# Designing an antibody against AlgR

The target is the two-component response regulator AlgR from Pseudomonas.

Target sequence: MIYFIADHKYVTLRHEGGEVLLDEPLKALEDEFGDRFVRIHRNALVARERIERLQRTPLGHFQLFLRGLNGDALIVSRRHVAGVRKMMQQL

Starting antibody Fv, numbered sequentially along each chain: VH: EVQLVESGGGLVQPGGSLRLSCATSGFTNILYTDSWVRQPPGKALEWLGFIRSPSKGGTTEYSASVKGRFSISRDNSQSILYLQMNTLRAEDSATYYCARWSEIFPTRDYWGQGTSVTVSS VL: DIVMTQSPSSLAVSAGEKVTMSCKSSQSVIDSEDLINSLAWYQQKPGQSPKLLIYWVAVRKSGVPDRFTGSGSGTDFTLTINGVQAEDLAVYYCKQDVNLITFGGGTKLELK

Predicted complex (target, then binder):
Amino acid sequence: MIYFIADHKYVTLRHEGGEVLLDEPLKALEDEFGDRFVRIHRNALVARERIERLQRTPLGHFQLFLRGLNGDALIVSRRHVAGVRKMMQQL
Amino acid sequence: EVQLVESGGGLVQPGGSLRLSCATSGFTNILYTDSWVRQPPGKALEWLGFIRSPSKGGTTEYSASVKGRFSISRDNSQSILYLQMNTLRAEDSATYYCARWSEIFPTRDYWGQGTSVTVSS
Amino acid sequence: DIVMTQSPSSLAVSAGEKVTMSCKSSQSVIDSEDLINSLAWYQQKPGQSPKLLIYWVAVRKSGVPDRFTGSGSGTDFTLTINGVQAEDLAVYYCKQDVNLITFGGGTKLELK
Repeated sequence: MIYFIADHKYVTLRHEGGEVLLDEPLKALEDEFGDRFVRIHRNALVARERIERLQRTPLGHFQLFLRGLNGDALIVSRRHVAGVRKMMQQL
Repeated sequence: EVQLVESGGGLVQPGGSLRLSCATSGFTNILYTDSWVRQPPGKALEWLGFIRSPSKGGTTEYSASVKGRFSISRDNSQSILYLQMNTLRAEDSATYYCARWSEIFPTRDYWGQGTSVTVSS
Repeated sequence: DIVMTQSPSSLAVSAGEKVTMSCKSSQSVIDSEDLINSLAWYQQKPGQSPKLLIYWVAVRKSGVPDRFTGSGSGTDFTLTINGVQAEDLAVYYCKQDVNLITFGGGTKLELK
């Protein structure tokens, strides 16, 4: 499992073989998988094991790079940066 | 593979109507904003409007230059984006692009190849 | 409405020269939710669709050569090409997406 992204009534789970639609809310998935996933955005959870690096840009923005996404970066929203940094220090 | 393909362009008389289509393929249900952008020959890019993702209500916004004349819609499967153009004028002659932009993946910026619209008598 | 003003409208330069072009916004382009400077630069070569070059003022998209540098703050932004190459001949557009979407008028880059 790579990420969960909430869009309207469904959550998309990304894994190695593709994507699956789930009807569980993102909060419930966060509670269930909280030891394996971290919240990076109000609509996104990412697998801790998939994080390659957290990048701070010259203007102080943050983005994540994940294994299996071919260089696609994901935004880390400002309110979630502290939690992501704390998790990265524990790895 | 991710693709956006515009179609429906052509020659139309002033005052006429035309509907453009943008076929989207290779995308999943991720937070995207879909736009129409035009470019008259030798001129700058001009944003025309967008449609928000279903999670933001699927609402539309338009530039002042086309508001009231153009409308954007998307089918229930979100695989085809439409631009309905009414009351066409000579200054609407341009190449029309559809574009898809993500708020979560800042590197995911996709454009079609464009379709040509000519408005003349 | 945020107006994006680019200057100059065109440049003619020799290969290897340093080029600087300006983009000015009528108001801040910082997104209120994530406090991100939502200023992007696009490259459009003749007969092609626009391509994203730089996002968040200064972050190069993967595959964009190091000679391209974005900078700026507030409402004043700059794209610099350090050592122009023949393949860089294009029109360059800045874009904001904080309040609706607005492109600048473009800067056309030509070789002498």

All structures and shifts in binding described here come from computation, not from measurement.

## 1. Light-chain V59Y

Light-chain V59, in CDR-L2, rests against the target's T57. What does a tyrosine do here?

Prediction: The edit is expected to reduce affinity. Y59 keeps the T57 contact and also reaches target Q55 and P58, so the contacts do not explain the drop. The starting design remains the reference, the best design so far.

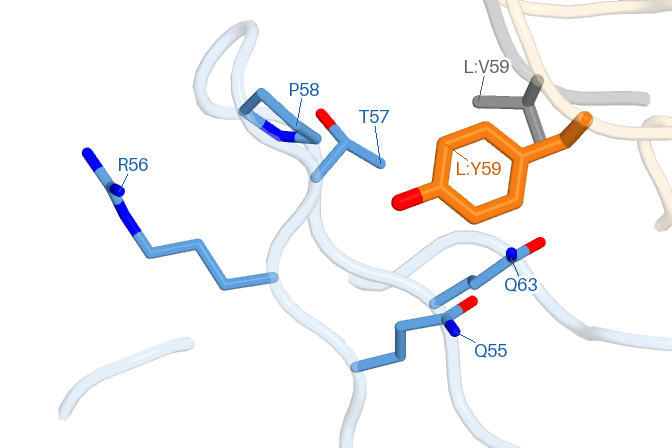
Light-chain V59Y near target Q55, T57 and P58, with the old side chain gray, the new one orange and target residues blue. Here and below, any dashes link polar atoms that lie close in one sampled model; the text goes by what most predictions agree on, which may be fewer bonds.

## 2. Light-chain Y55F

The light-chain framework residue Y55 lies against target Q63 and hydrogen-bonds to it. What happens without its hydroxyl?

Prediction: Predicted binding is much weaker, and the complex cannot be placed reliably. Phenylalanine keeps the ring but cannot make the hydrogen bond, which suggests that this bond matters.

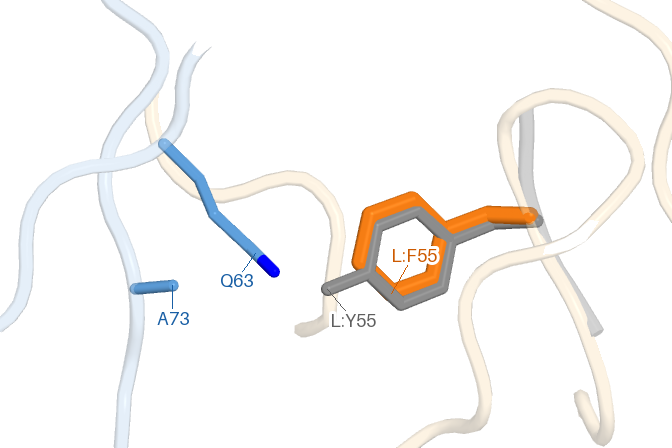
Light-chain Y55F beside target Q63 and A73.

## 3. Heavy-chain I30G

Heavy-chain I30, in CDR-H1, only grazes target D7. What if its side chain is removed?

Prediction: This is expected to enhance affinity, and the design becomes the reference. G30 makes no lasting contact, but neighboring N29 now settles against target T12, hydrogen-bonding to it and, through the backbone, to E19. Heavy-chain T28 gives up its own bond to E19. Glycine's flexibility may let the loop sit more comfortably.

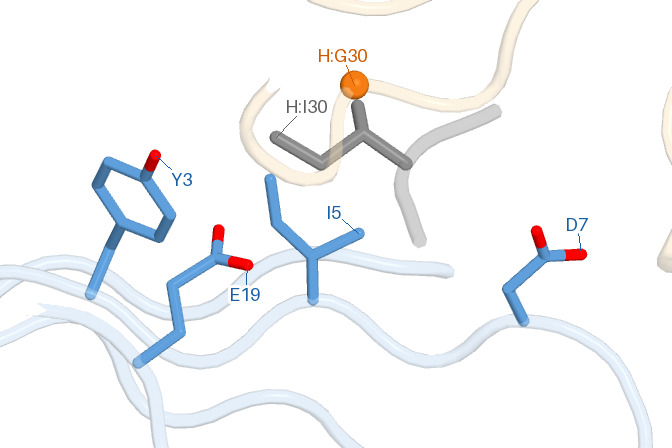
Heavy-chain I30G with target Y3, I5, D7 and E19.

## 4. Light-chain L100G

Light-chain L100, in CDR-L3, has no consistent contact with the target. How does glycine fare here?

Prediction: The edit is expected to hurt binding. G100 also stays clear of the target, while light-chain Y55 loses its packing against target Q63 and the CDR-H1 hydrogen bonds shift. The leucine may support the binding loops indirectly.

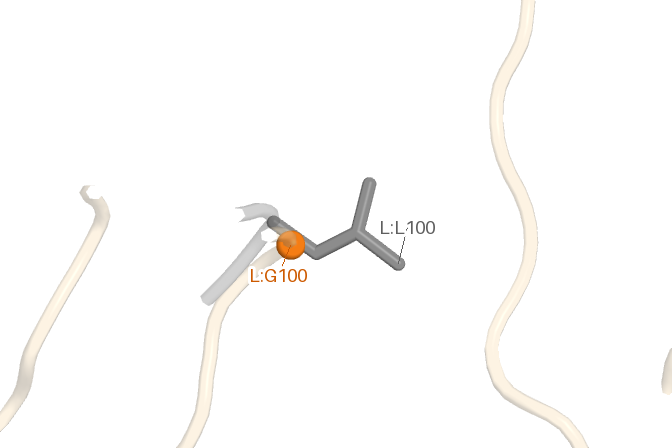
Light-chain L100G, with no target residue near enough to draw.

## 5. Heavy-chain T28I

Heavy-chain T28, in CDR-H1, sits against target E19. What comes of swapping it for isoleucine?

Prediction: Predicted binding is weaker. I28 still touches E19, but heavy-chain N29 loses its hydrogen bonds to target T12 and E19. A small polar residue probably suits this charged neighborhood better.

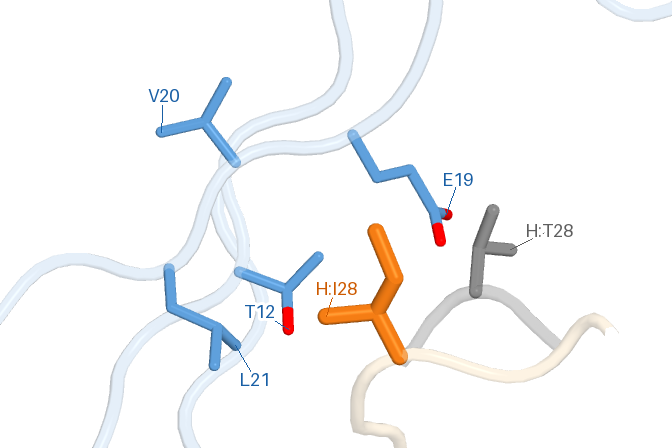
Heavy-chain T28I near target T12 and E19, with the old binder overlaid on the new pose.

## 6. Heavy-chain P106E

Heavy-chain P106, in CDR-H3, leans on target L74. How does glutamate compare?

Prediction: It is expected to reduce affinity sharply, and no dependable binding arrangement emerges. The edit removes proline's backbone constraint and brings a charge toward a hydrophobic residue; either could be responsible.

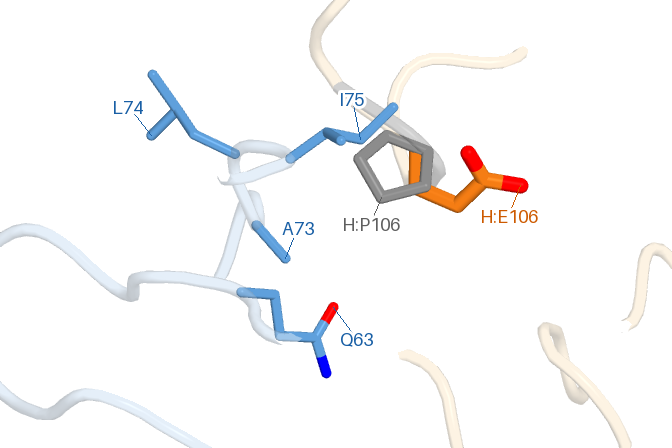
Heavy-chain P106E with target A73, L74 and I75.

## 7. Heavy-chain P106Y and R108N

In CDR-H3, P106 touches target L74, while R108 forms a salt bridge with target D72. What if they become tyrosine and asparagine?

Prediction: The pair is expected to hurt binding greatly, leaving the pose uncertain. Losing both the rigid proline and the charge pairing is a plausible cause, though this design cannot separate them.

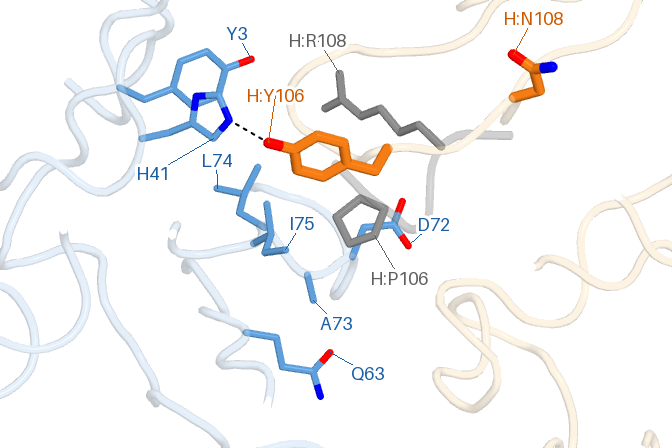
Heavy-chain P106Y and R108N around target D72, A73 and L74.

## 8. Light-chain D34Q and W56L

Light-chain D34, in CDR-L1, touches target S77 and hydrogen-bonds to the R78 backbone. W56, in CDR-L2, covers target T57, H61, Q63 and I75. What do glutamine and leucine do in their places?

Prediction: Together they are expected to reduce affinity. Q34 disengages, and L56 reaches only T57 and H61. Nearby CDR-L1 contacts fall away too. The missing charge, the missing broad ring or both may be to blame.

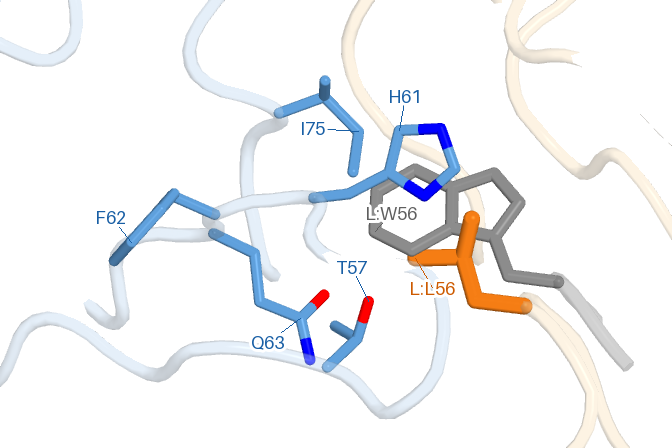
Light-chain W56L with target T57, H61, Q63 and I75.

## 9. Heavy-chain G30K

Heavy-chain G30 has no stable target contact in the reference. What does lysine change?

Prediction: Predicted binding is far weaker. K30 gains a backbone hydrogen bond to target D7, but heavy-chain N29 loses its bonds to target T12 and E19. With isoleucine also trailing glycine, this loop seems to prefer no side chain here.

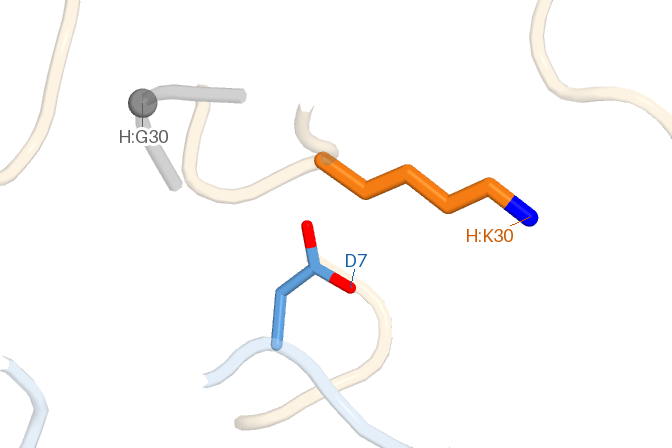
Heavy-chain G30K near target D7, with the old binder overlaid on the new pose.

## 10. Light-chain Y55R

Light-chain Y55 offers target Q63 both packing and a hydrogen bond. How does arginine, another hydrogen-bond donor, compare?

Prediction: The swap is expected to reduce affinity substantially. R55 makes no sustained contact with the target. Taken with the phenylalanine result, this suggests that the site needs tyrosine's ring and hydroxyl together.

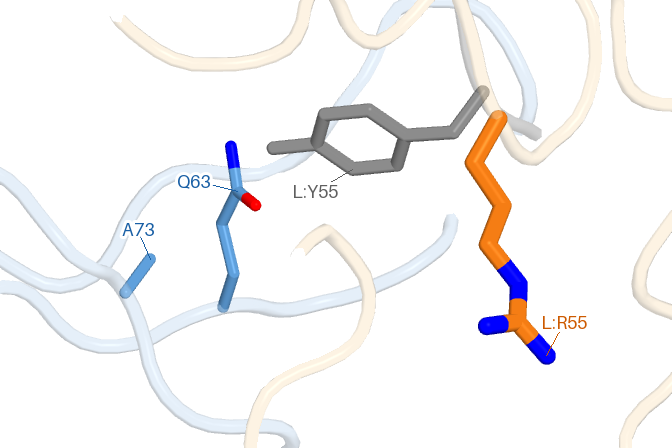
Light-chain Y55R beside target Q63 and A73.

## 11. Heavy-chain P54R

Heavy-chain P54, in CDR-H2, rests on target H8. What happens with arginine here?

Prediction: Predicted binding is stronger, and P54R joins I30G in the reference. R54 keeps the H8 contact, lies along target D7 and forms a salt bridge with it. That charge pairing is the likely source of the gain.

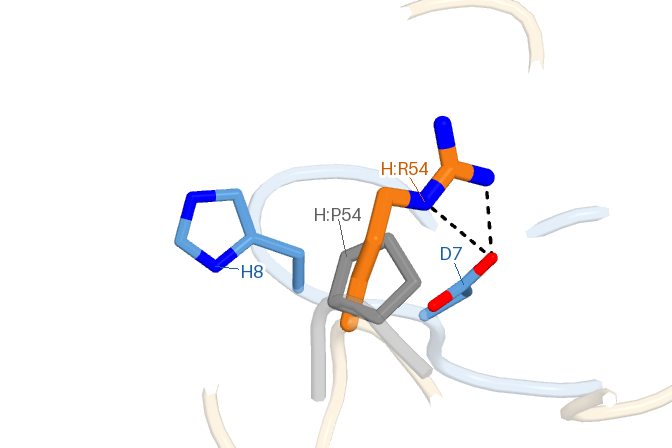
Heavy-chain P54R with target D7 and H8.

## 12. Heavy-chain R108N and light-chain N37S

Heavy-chain R108 pairs with target D72. Light-chain N37, in CDR-L1, touches target L59 and makes a backbone hydrogen bond to H61. What if both side chains are shortened?

Prediction: The combination is expected to hurt binding badly. N108 only brushes D72, and S37 has no firm contact. Losing the salt bridge probably contributes, but neither edit is tested alone.

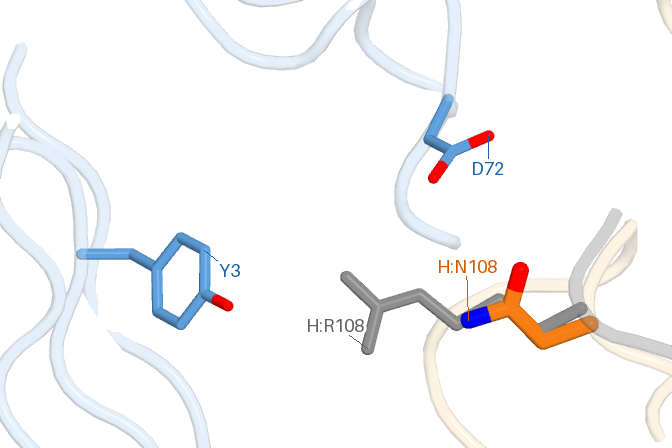
Heavy-chain R108N near target Y3 and D72.

## 13. Light-chain D34E and S38Q

In CDR-L1, D34 meets target S77 and the R78 backbone, while S38 has no regular target contact. What if both are lengthened?

Prediction: The pair is expected to help binding, and both edits enter the reference. E34 keeps the old contacts, reaches target I75 and adds a hydrogen bond to S77, though neighboring binder residues lose some packing. Q38 stays off the target. Glutamate's reach is a plausible explanation, but an indirect role for Q38 cannot be excluded.

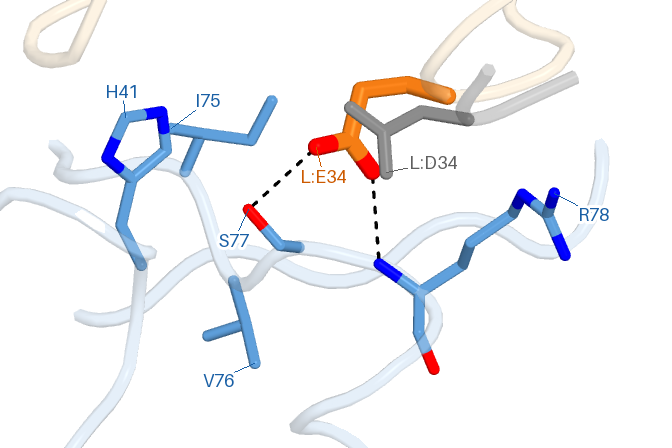
Light-chain D34E with target I75, S77 and R78.

## 14. Heavy-chain G58E

Heavy-chain G58, in CDR-H2, makes no persistent target contact. What does adding an acidic side chain do?

Prediction: Predicted binding is essentially unchanged, so the reference keeps glycine. Some CDR-H1 contacts rearrange, but E58 does not engage the target, which may be why it is tolerated.

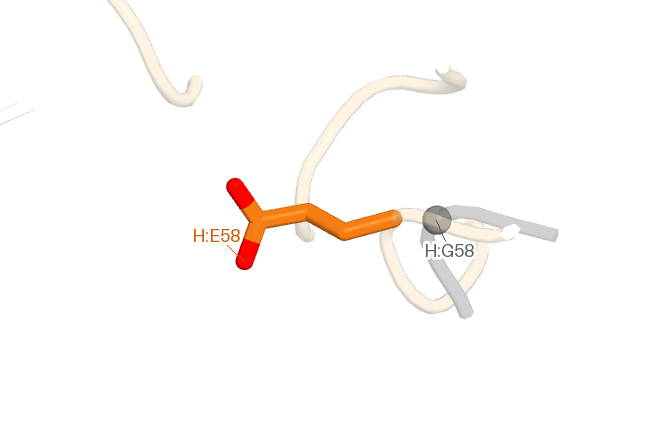
Heavy-chain G58E, with no target residue near enough to draw.

## 15. Light-chain N37R

In the current reference, light-chain N37 only skims target L59. How does a long, positive side chain fare?

Prediction: Arginine is expected to reduce affinity greatly. R37 finds no stable partner, and heavy-chain N29 loses contacts with target T12 and E19. The bulk or charge may disturb how the antibody sits, but the local contacts do not explain so large a drop.

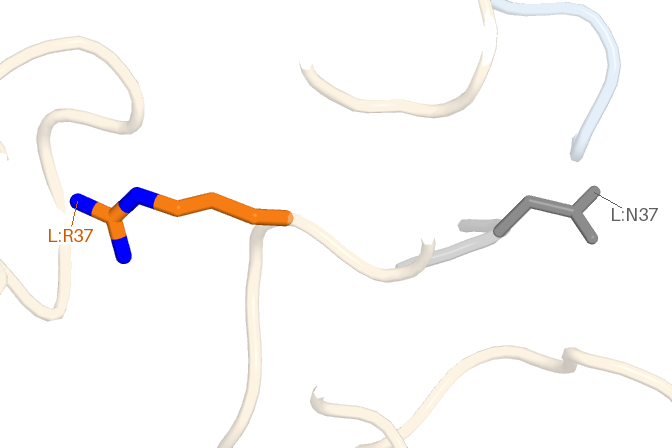
Light-chain N37R, with the old binder overlaid on the new pose and no target residue near enough to draw.

## 16. Heavy-chain F105L

Heavy-chain F105, in CDR-H3, nestles among target Y3, I5, D72 and L74. What if leucine takes its place?

Prediction: Predicted binding is much weaker. L105 retains only the L74 contact. Hydrophobicity alone appears insufficient, and the broad aromatic ring is probably needed to span this patch.

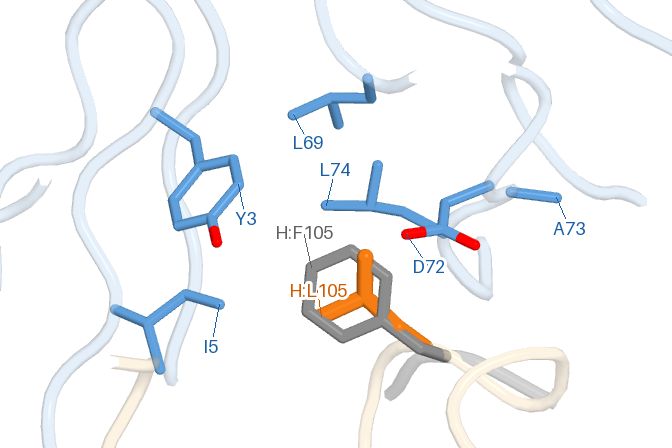
Heavy-chain F105L among target Y3, I5, D72 and L74.

## 17. Heavy-chain I104A and light-chain I36W

Heavy-chain I104, in CDR-H3, contacts target I5, H41 and I75, with a backbone-to-backbone hydrogen bond to I75. Light-chain I36, in CDR-L1, touches target H61. What if one shrinks and the other grows?

Prediction: These edits are expected to hurt binding severely. A104 keeps only the backbone bond, and W36 leaves H61 for a glancing contact with I75. Lost packing is the likely cause, though each edit's share is unknown.

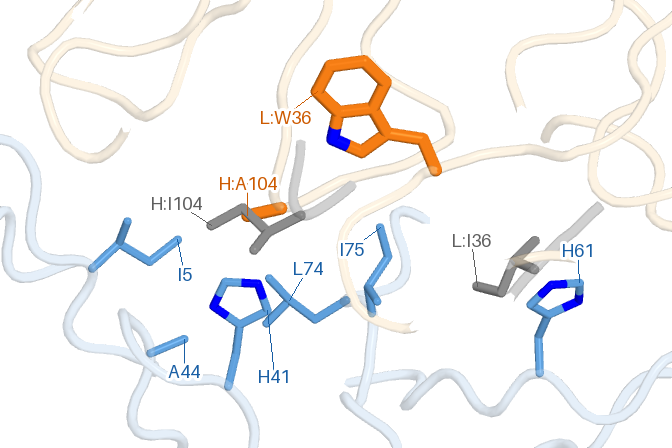
Heavy-chain I104A and light-chain I36W with target I5, H41, H61 and I75.

## What AlgR wants from a binder

The best design is design 13, carrying heavy-chain I30G and P54R with light-chain D34E and S38Q. Its predicted binding is far stronger than the starting design's, and its interface is modelled with confidence.

Final sequence: VH: EVQLVESGGGLVQPGGSLRLSCATSGFTNGLYTDSWVRQPPGKALEWLGFIRSRSKGGTTEYSASVKGRFSISRDNSQSILYLQMNTLRAEDSATYYCARWSEIFPTRDYWGQGTSVTVSS VL: DIVMTQSPSSLAVSAGEKVTMSCKSSQSVIDSEELINQLAWYQQKPGQSPKLLIYWVAVRKSGVPDRFTGSGSGTDFTLTINGVQAEDLAVYYCKQDVNLITFGGGTKLELK

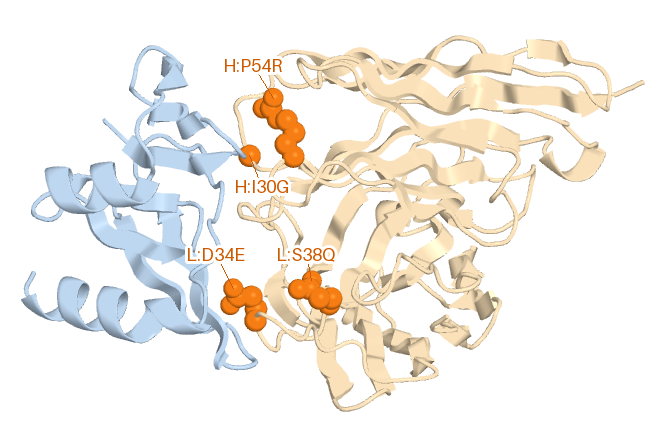
The final complex, with the target pale blue, the binder pale orange and side chains that differ from the start as orange spheres.

In the heavy chain, the predictions favor a hydrophobic CDR-H3 against target I5, L74 and I75: an aromatic ring at 105, proline at 106 and probably isoleucine at 104. They also favor arginine at 54 opposite target D7, and probably at 108 opposite D72, although 104 and 108 change only in paired edits. CDR-H1 does best with a small polar T28 and a flexible G30.

In the light chain, they favor tyrosine at 55 for its hydrogen bond to target Q63. Paired edits also point to glutamate at 34 near target S77 and R78, and to a broad tryptophan at 56.

The predictions argue against trimming these anchors, and against lysine at heavy-chain 30, arginine at light-chain 37 or tyrosine at light-chain 59. Extra contacts do not guarantee stronger predicted binding, and a residue off the interface, such as light-chain L100, can still be worth keeping.